# Fitting a nanobody to an SRPBCC family protein

A tyrosine stood out on the helical face of this target, a bacterial SRPBCC family protein. Around it lay small alanines and charged side chains, with a loop phenylalanine nearby. The binder was a 112-residue nanobody. All structures and outcomes here were model predictions, and experiments might tell a different story.

Target sequence: MDDGFAHITSVHSSCMPEKAFARLSDLSQLTDWNFNLKEIQMMGENLARGVLKLNGESILIRLSMDQEMRILHFHLGNSMDSLIPRIMIRVLSHSFQGESTTGCVITMIAWKVAGMDEERWRGLKAAHEYEILQIKAILESKEC

Starting nanobody: EVQLVESGGGLVQAGGSLRLSCVASGITSRLDGMAWYRQPPGNERDWVATIIKEFLFYADSVKGRFTVSRDNAKNTLYLQMNSLEPEDTATYYCWDQRRLIWGQGTLVTVSS

Folding the sequences together gives this model.
Amino acid sequence: MDDGFAHITSVHSSCMPEKAFARLSDLSQLTDWNFNLKEIQMMGENLARGVLKLNGESILIRLSMDQEMRILHFHLGNSMDSLIPRIMIRVLSHSFQGESTTGCVITMIAWKVAGMDEERWRGLKAAHEYEILQIKAILESKEC
Amino acid sequence: EVQLVESGGGLVQAGGSLRLSCVASGITSRLDGMAWYRQPPGNERDWVATIIKEFLFYADSVKGRFTVSRDNAKNTLYLQMNSLEPEDTATYYCWDQRRLIWGQGTLVTVSS
């Protein structure tokens, strides 16, 4: 049974966990891997305004971080008072899994919002499955 | 390694149609997460269309006129362009988002 509330994608990467975390926490480069975002304008260290590719609308994006656990929380909304958590990314070092090699596991969680139609949600899930592979490609095409 | 080669561009009158092809060589698996972009003369590249799995995404300026599709047996991505307008004049590029590679482009000129 699939209640449709969340979608989870995961990938292994040879990139060092601290470098992967730093790269993914840079809101100014979010368009490099996020499918539905065509423009981003920084408004502060952890706040940006984005323009959506699919409908041209703008959104606010706030990033909350836990650096020790390497968790990234992306909150989206039309105003500062309406920001809700939509995406979480966790970077987990391979050393926590008992591996002797460097690297990390990157897990992305996307949450469905109330009122989102099912076709839109299915399309977002497909895009997120592609985005996690894009993240791996970017991290491994750069110095890590 | 992987190379993307576009073809099918040319000169066409307004209202006409063209079908562009992008052949992906060096890929032995799925053709997924692919896109078309275009660069009008003297301008930046603009997003046109993307295919991810069975989902098709289009820029507002081309919805209803352009259709993206693929043939995995031929490793080919297509862009069917109908009801062409002079503003569609551009070099059209194939983009593989997973591998971060561009094709060389094919020029489309729409005369009024």
């Amino acid at each position: 049974m699939d209640d449709g509330f969340a979608h989870i994608t995961s990938v292994h990467s040879s990139c060092m966990p601290e470098k992967a975390f730093a790269r993914l926490s840079d809101l100014s480069q979010l368009t490099d891997w996020n499918f539905n975002l065509k423009e981003i304008q920084m408004m502060g260290e952890n706040l940006a305004r984005g323009v959506l590719k699919l409908n041209g609308e703008s959104i606010l994006i706030r990033l909350s971080m836990d650096q020790e656990m390497r968790i990234l929380h992306f909150h989206l909304g039309n105003s500062m008072d309406s920001l809700i958590p939509r995406i979480m990314i966790r970077v987990l070092s391979h050393s926590f899994q008992g591996e002797s090699t460097t690297g990390c596991v990157i897990t992305m969680i996307a949450w469905k919002v109330a009122g989102m139609d099912e076709e839109r949600w299915r399309g977002l899930k497909a895009a997120h499955e592609y985005e996690i592979l894009q993240i791996k490609a970017i991290l491994e095409s750069k110095e890590c | 390694e992987v190379q993307l080669v576009e073809s099918g561009g040319g000169l066409v009158q307004a209202g006409g149609s063209l079908r562009l092809s992008c052949v992906a060589s060096g890929i032995t698996s799925r053709l997924d997460g692919m896109a078309w972009y275009r660069q009008p003369p003297g301008n930046e590249r603009d997003w046109v269309a993307t295919i991810i799995k069975e989902f098709l995404f289009y820029a507002d300026s081309v919805k209803g006129r352009f259709t993206v599709s693929r043939d995995n047996a031929k490793n080919t991505l297509y862009l069917q362009m109908n009801s062409l307008e002079p503003e569609d004049t551009a070099t059209y590029y194939c983009w593989d988002q997973r591998r971060l590679i561009w094709g060389q482009g094919t020029l489309v000129t729409v005369s009024s």

Numbering ran sequentially along each chain, without an antibody scheme, so any residue above 112 belonged to the target. That tyrosine was Tyr130, and the backbones of the nanobody's CDR3 residues Gln97 and Arg98 hydrogen-bonded to it. CDR2 lay against the target's Phe35 and the helical stretch from Arg122 to Glu129. Each mutant was compared with the parent sequence, meaning the best design up to that point.

## p.Phe55Ile/p.Arg98Lys

This mutant ranked lower than the parent sequence. In CDR2, Phe55 had rested on Arg122, Gly123 and Ala126, while Arg98 had packed against Tyr130. Isoleucine gave up a flat ring and lysine kept the positive charge, but no reliable pose emerged to show which mattered.

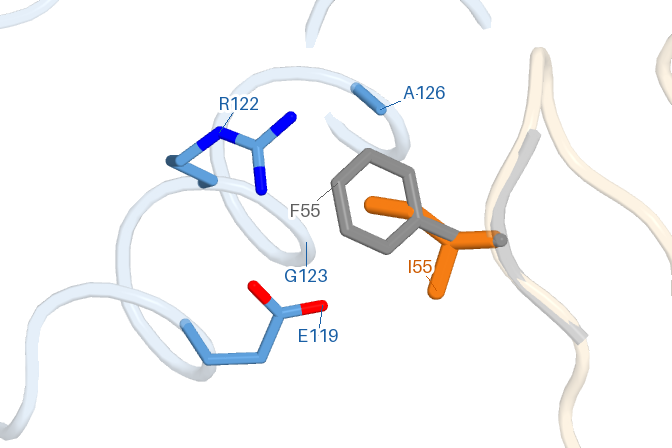
The p.Phe55Ile substitution overlaid on the parent pose near Arg122, Gly123 and Ala126, with the old side chain gray, the new one orange and target residues blue. Dashes in these pictures mark polar contacts in a single prediction; only those that persist from model to model count as bonds in the text.

## p.Asp32Glu/p.Phe55Tyr

Predicted affinity fell sharply with this pair. Asp32, in CDR1, had only grazed Tyr130. The substitutions merely lengthened that acid and added a hydroxyl to the ring at 55, yet the model could no longer place the nanobody with confidence.

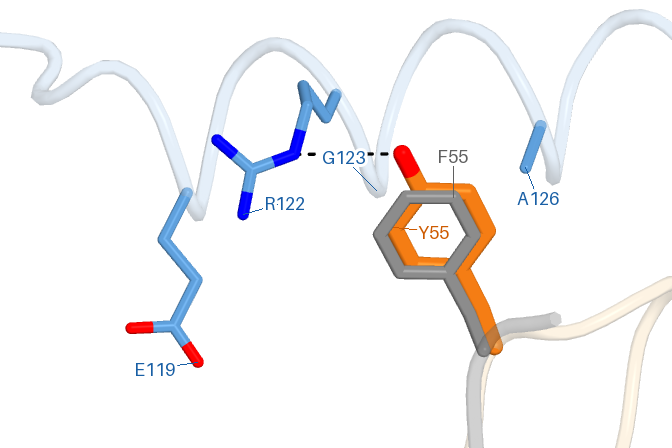
The p.Phe55Tyr substitution beside Arg122, Gly123 and Ala126.

## p.Asp32Asn/p.Gly33Asp

Moving the negative charge one step along CDR1 ranked far worse. Both original residues had just brushed Tyr130, and the mutant's pose was uncertain. An acid at 33 may have been unwelcome beside the target's aromatic ring, though Asn32 could also have contributed.

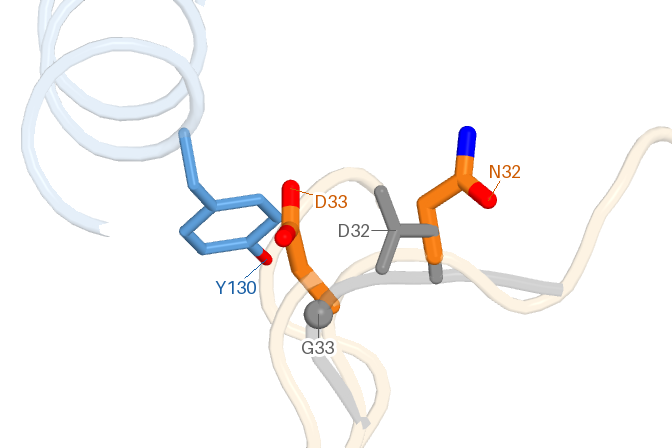
The p.Asp32Asn/p.Gly33Asp pair overlaid on the parent pose near Tyr130.

## p.Gln97Tyr/p.Leu100Pro

These CDR3 substitutions left the ranking about level, and the parent sequence was kept. Tyr97 packed on Tyr130 and reached the target's Phe35, but lacked glutamine's backbone hydrogen bond and its contact with Gln134. Leu100 had touched Ile138, whereas proline found no lasting partner. Gains and losses may have cancelled.

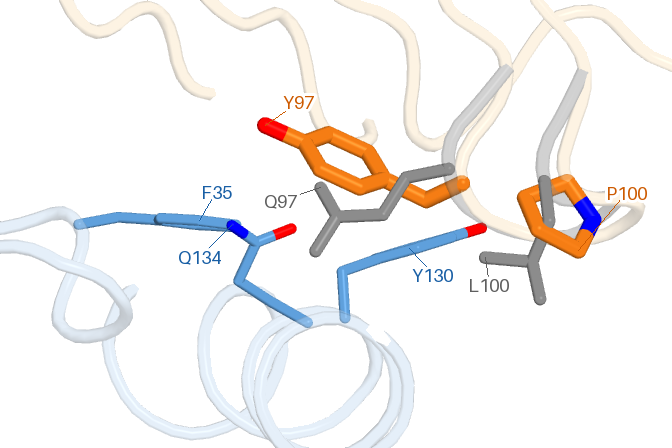
The p.Gln97Tyr/p.Leu100Pro pair near the target's Phe35, Tyr130 and Gln134, with the parent overlaid on the new pose.

## p.Arg98Tyr

On its own, this substitution ranked worse. Arginine had packed on Tyr130 and hydrogen-bonded to it through the backbone, which tyrosine could in principle also do. With no dependable pose for the mutant, the contacts left the decline unexplained.

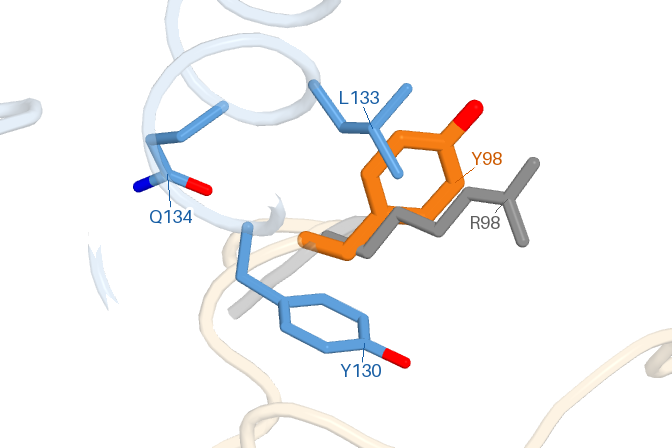
The p.Arg98Tyr substitution near Tyr130, Leu133 and Gln134.

## p.Thr50Met/p.Phe55Ala

Enlarging one CDR2 residue while shrinking another lowered predicted affinity. Thr50 had sat against the target's Phe35, where methionine may have been too long, and alanine could hardly cover the helix as Phe55 had. The pose was too uncertain to check either idea.

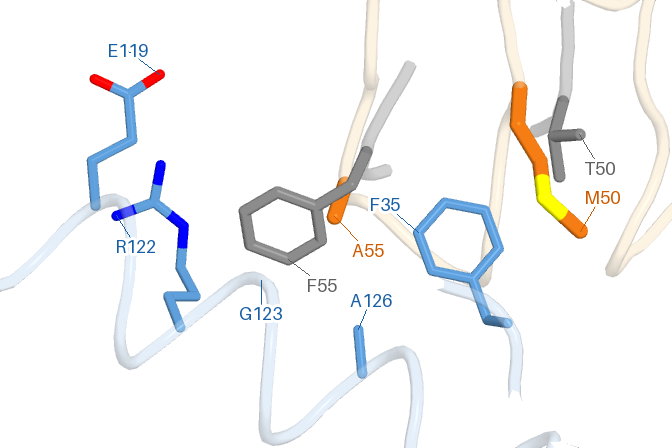
The p.Thr50Met/p.Phe55Ala pair with the target's Phe35, Arg122, Gly123 and Ala126.

## p.Gln97Ala/p.Leu100Met

This mutant ranked higher and became the parent sequence. Ala97 packed on Tyr130 and Leu133, giving up the backbone hydrogen bond and Gln134, while Met100 lay on Ala137 instead of Ile138.

The pose shifted too. The nanobody's Trp47 gained the target's Phe35, Thr50 reached Tyr130, and Ile52 traded Phe35 and Ala127 for Glu129. Its Lys53 left Ala126. A small residue at 97 and a flexible one at 100 may together have let CDR3 settle onto nonpolar parts of the helix.

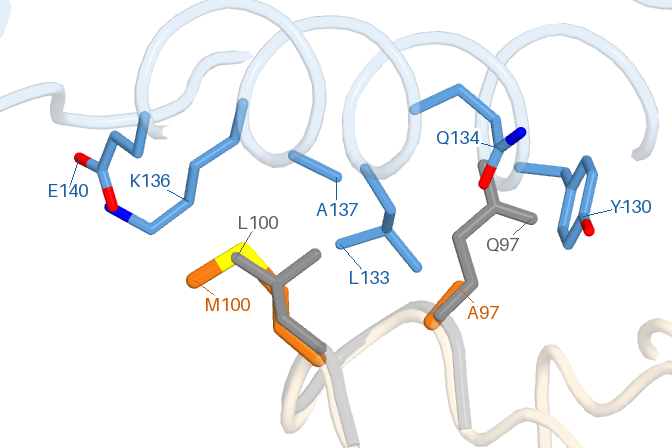
The p.Gln97Ala/p.Leu100Met pair near Tyr130, Leu133 and Ala137, with the parent overlaid on the new pose.

## p.Ala97Gln/p.Met100Pro

Restoring glutamine alongside a proline ranked lower. Gln97 touched Tyr130 but missed Leu133, and Pro100 had no steady contact to replace methionine's hold on Ala137. The contacts recently gained by Trp47, Thr50 and Ile52 vanished, with Trp47 returning to the target's Leu54. This suggested that the shifted pose depended on one or both CDR3 residues.

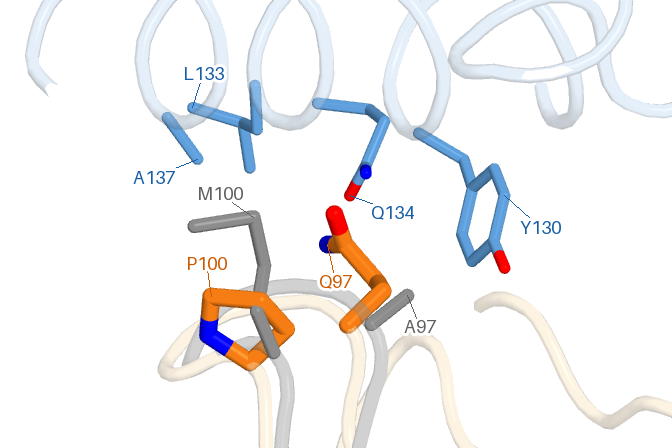
The p.Ala97Gln/p.Met100Pro pair near Tyr130, Leu133 and Ala137, with the parent overlaid on the new pose.

## p.Gly33Phe

Predicted affinity rose with this single CDR1 substitution, which was carried forward. Glycine had scarcely reached Tyr130, but phenylalanine packed against Glu129, Tyr130 and Leu133, apparently filling vacant space with a hydrophobic ring. Ile52 regained the target's Phe35. The gain came even though the nanobody's Ile52 and Lys53 stopped packing on Glu129, and Arg98 on Leu133.

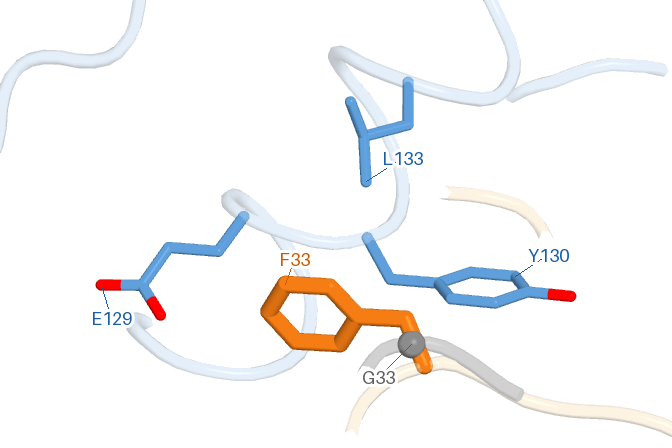
The p.Gly33Phe substitution beside Glu129, Tyr130 and Leu133.

## p.Phe55Pro/p.Arg98Asn

This combination ranked far lower, and the nanobody took a different pose. Pro55 kept no stable contact where phenylalanine had covered Arg122, Gly123 and Ala126. Asn98 met the target's Phe35, whereas arginine had by then only skimmed Leu133. Losing the ring, or constraining the backbone with proline, may have dislodged CDR2.

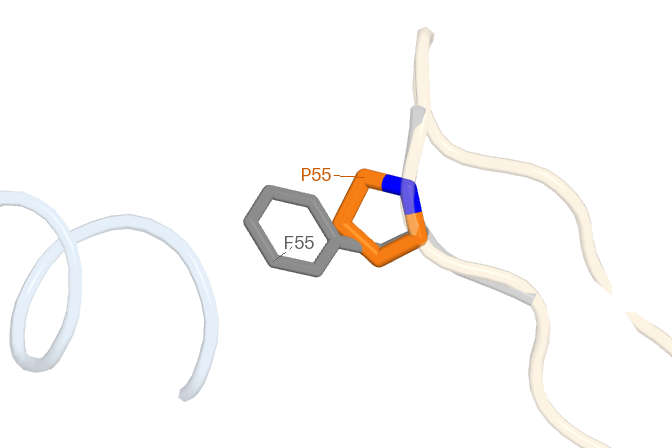
The p.Phe55Pro substitution with the parent overlaid on the new pose and no target residue close enough to draw.

## p.Phe33Thr/p.Thr50Val

A large drop in predicted affinity followed these substitutions. Thr33 still touched Tyr130 and Leu133 but no longer Glu129, while Val50 kept threonine's partners, the target's Phe35 and Tyr130. The nanobody's Lys53 lost its salt bridge to Glu129, and Ile52 lost Phe35. New Tyr130 contacts from the binder's Ala35, Tyr37 and Trp95 did not compensate. The missing ring was a plausible cause, though it was not tested alone here.

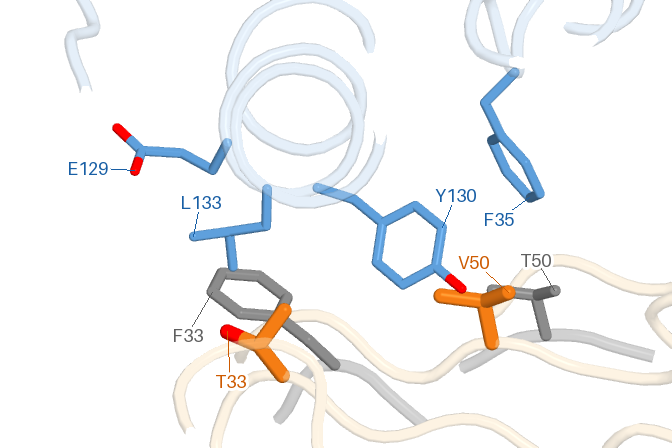
The p.Phe33Thr/p.Thr50Val pair with the target's Phe35, Glu129, Tyr130 and Leu133.

## p.Glu54Asp

Shortening this CDR2 acid left the rank essentially unchanged, so the parent sequence stayed. Both versions formed a salt bridge with Arg122, suggesting that the pairing tolerated either length.

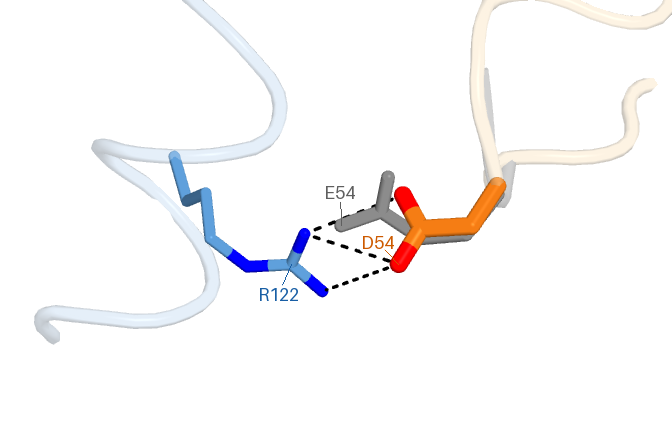
The p.Glu54Asp substitution beside Arg122.

## p.Thr50Ala/p.Ile52Leu

This CDR2 mutant ranked better and took over as the parent sequence. Ala50 kept the target's Phe35 but released Tyr130. Leu52 held isoleucine's contacts with Phe35, Ala126 and Tyr130 and added Ala127. Elsewhere, the nanobody's Lys53 regained Ala126, and Trp95 packed on Tyr130 and Gln134. Trimming one side chain and moving the branch point of the other probably allowed a closer fit, although their shares could not be separated.

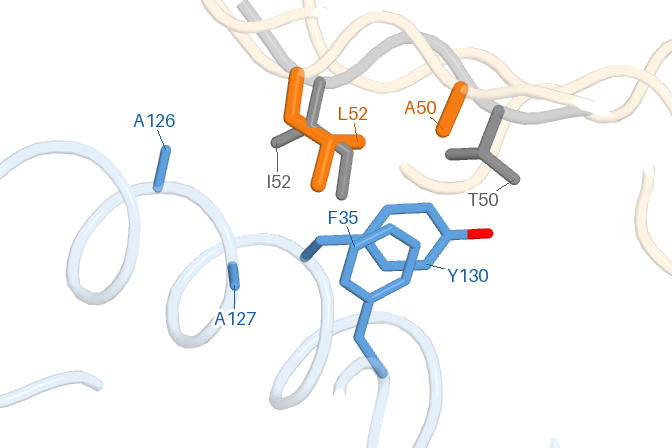
The p.Thr50Ala/p.Ile52Leu pair with the target's Phe35, Ala126, Ala127 and Tyr130.

## p.Phe33His

Histidine at 33 ranked lower. It touched Glu129, Tyr130 and Leu133 just as phenylalanine had, although Trp95 stopped packing on Gln134. Since the partners at 33 were the same, the smaller, more polar ring probably suited this largely nonpolar spot less well.

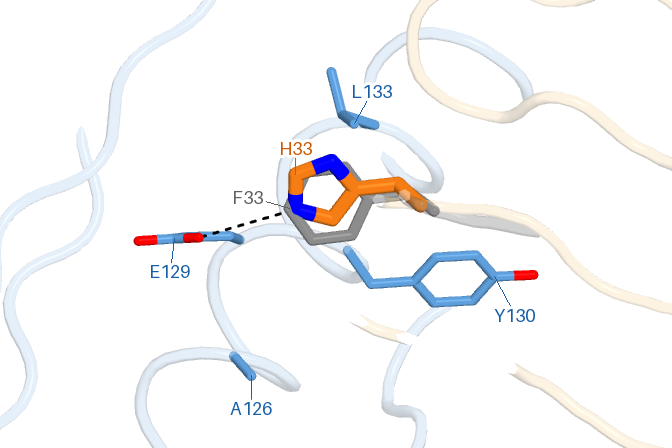
The p.Phe33His substitution beside Glu129, Tyr130 and Leu133.

## p.Phe33Trp/p.Leu52Tyr

With two larger aromatics, predicted affinity fell steeply, and no trustworthy pose remained. Phe33 and Leu52 had both packed on Tyr130, with Leu52 also against Ala126, Ala127 and the target's Phe35. Enlarging both may have overfilled the space.

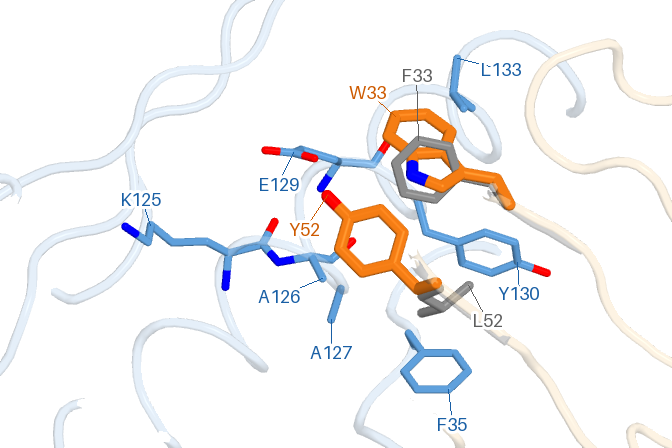
The p.Phe33Trp/p.Leu52Tyr pair overlaid on the parent pose near the target's Phe35, Ala126, Glu129 and Tyr130.

## p.Phe55Tyr/p.Trp95Glu

This mutant ranked much worse. Tyr55 preserved phenylalanine's packing and added a hydrogen bond to Arg122, and the binder's Phe57 reached Gly123. In CDR3, Trp95 had covered Tyr130, Gln134 and Ala137 and hydrogen-bonded to Gln134, whereas glutamate offered only a hydrogen bond to Tyr130. Losing that broad surface looked costly, but Tyr55 could not be cleared of blame.

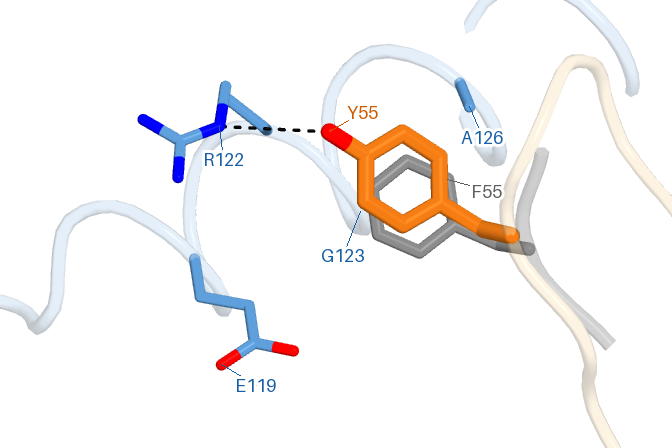
The p.Phe55Tyr substitution beside Arg122, Gly123 and Ala126.

## p.Phe55Tyr/p.Phe57Arg

The ranking dropped a long way for this pair, and the binding pose was unresolved. Phe57, in CDR2, had packed on the target's Phe35 and Leu54, a greasy patch likely to disfavor arginine's charge. Tyr55 had also appeared in two earlier steep declines, always with another substitution, so its own effect remained unknown.

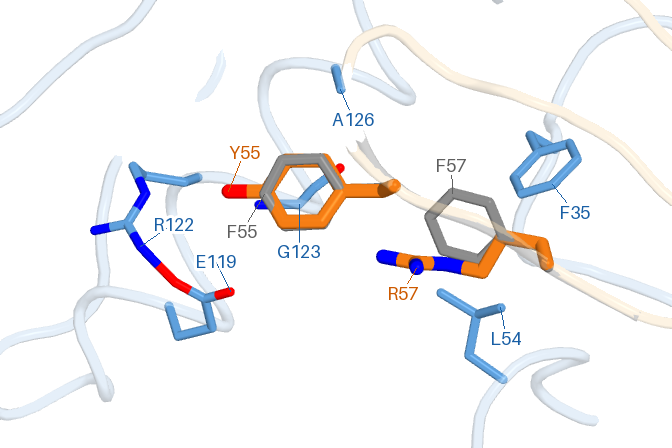
The p.Phe55Tyr/p.Phe57Arg pair overlaid on the parent pose near the target's Phe35, Leu54, Arg122 and Ala126.

## p.Phe33Asn/p.Lys53Asp

These substitutions ranked far below the parent sequence, without a credible pose. Asparagine removed the ring that had packed on Glu129, Tyr130 and Leu133. The nanobody's Lys53 had touched Ala126 and formed a salt bridge with Glu129, which aspartate would be expected to repel.

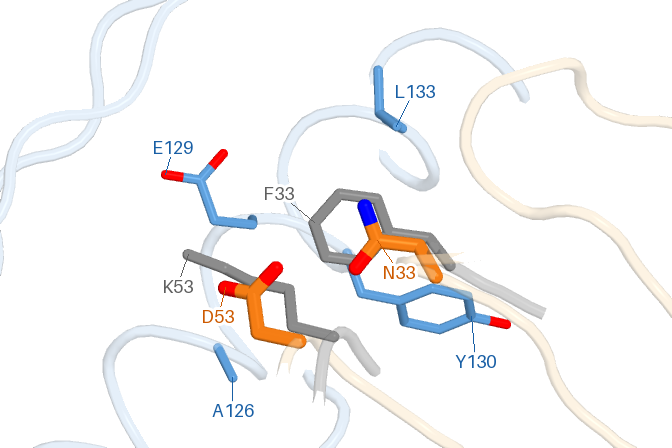
The p.Phe33Asn/p.Lys53Asp pair near Ala126, Glu129, Tyr130 and Leu133.

## The resulting nanobody

The best design carried p.Gly33Phe/p.Thr50Ala/p.Ile52Leu/p.Gln97Ala/p.Leu100Met. It ranked far higher than the starting nanobody, and its interface was predicted with confidence.

Final sequence: EVQLVESGGGLVQAGGSLRLSCVASGITSRLDFMAWYRQPPGNERDWVAAILKEFLFYADSVKGRFTVSRDNAKNTLYLQMNSLEPEDTATYYCWDARRMIWGQGTLVTVSS

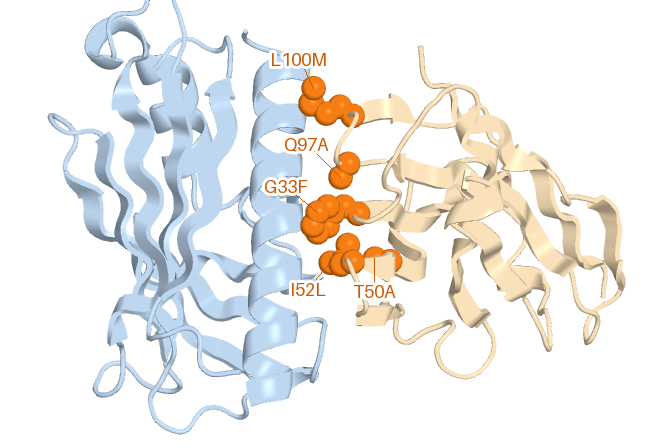
The final complex, with the target pale blue, the nanobody pale orange and side chains that differ from the start as orange spheres.

## What this target wants from a binder

The predictions favored hydrophobic packing around Tyr130, supplied by the binder's Phe33, Leu52, Trp95 and Ala97. The clearest evidence was at 33, where phenylalanine beat both glycine and histidine in single substitutions. Small residues at 50 and 97 were favored in combination with leucine at 52 and a flexible methionine at 100, which lay on Lys136 and Ala137.

The binder's Trp47, Ala50 and Phe57 gathered around the target's Phe35, while Phe55 covered Arg122, Gly123 and Ala126. Complementary charges completed the modelled interface, pairing the binder's Lys53 with Glu129 and its framework Asp60 with the target's Lys38. Either acid served at binder position 54.

The predictions argued against polar residues at 33, enlarging 33 and 52 together, and tyrosine at 98. Every mutant that replaced Phe55, put a charge at 57 or 95, or reversed the charge at 53 also ranked lower, though each of those warnings came from paired substitutions.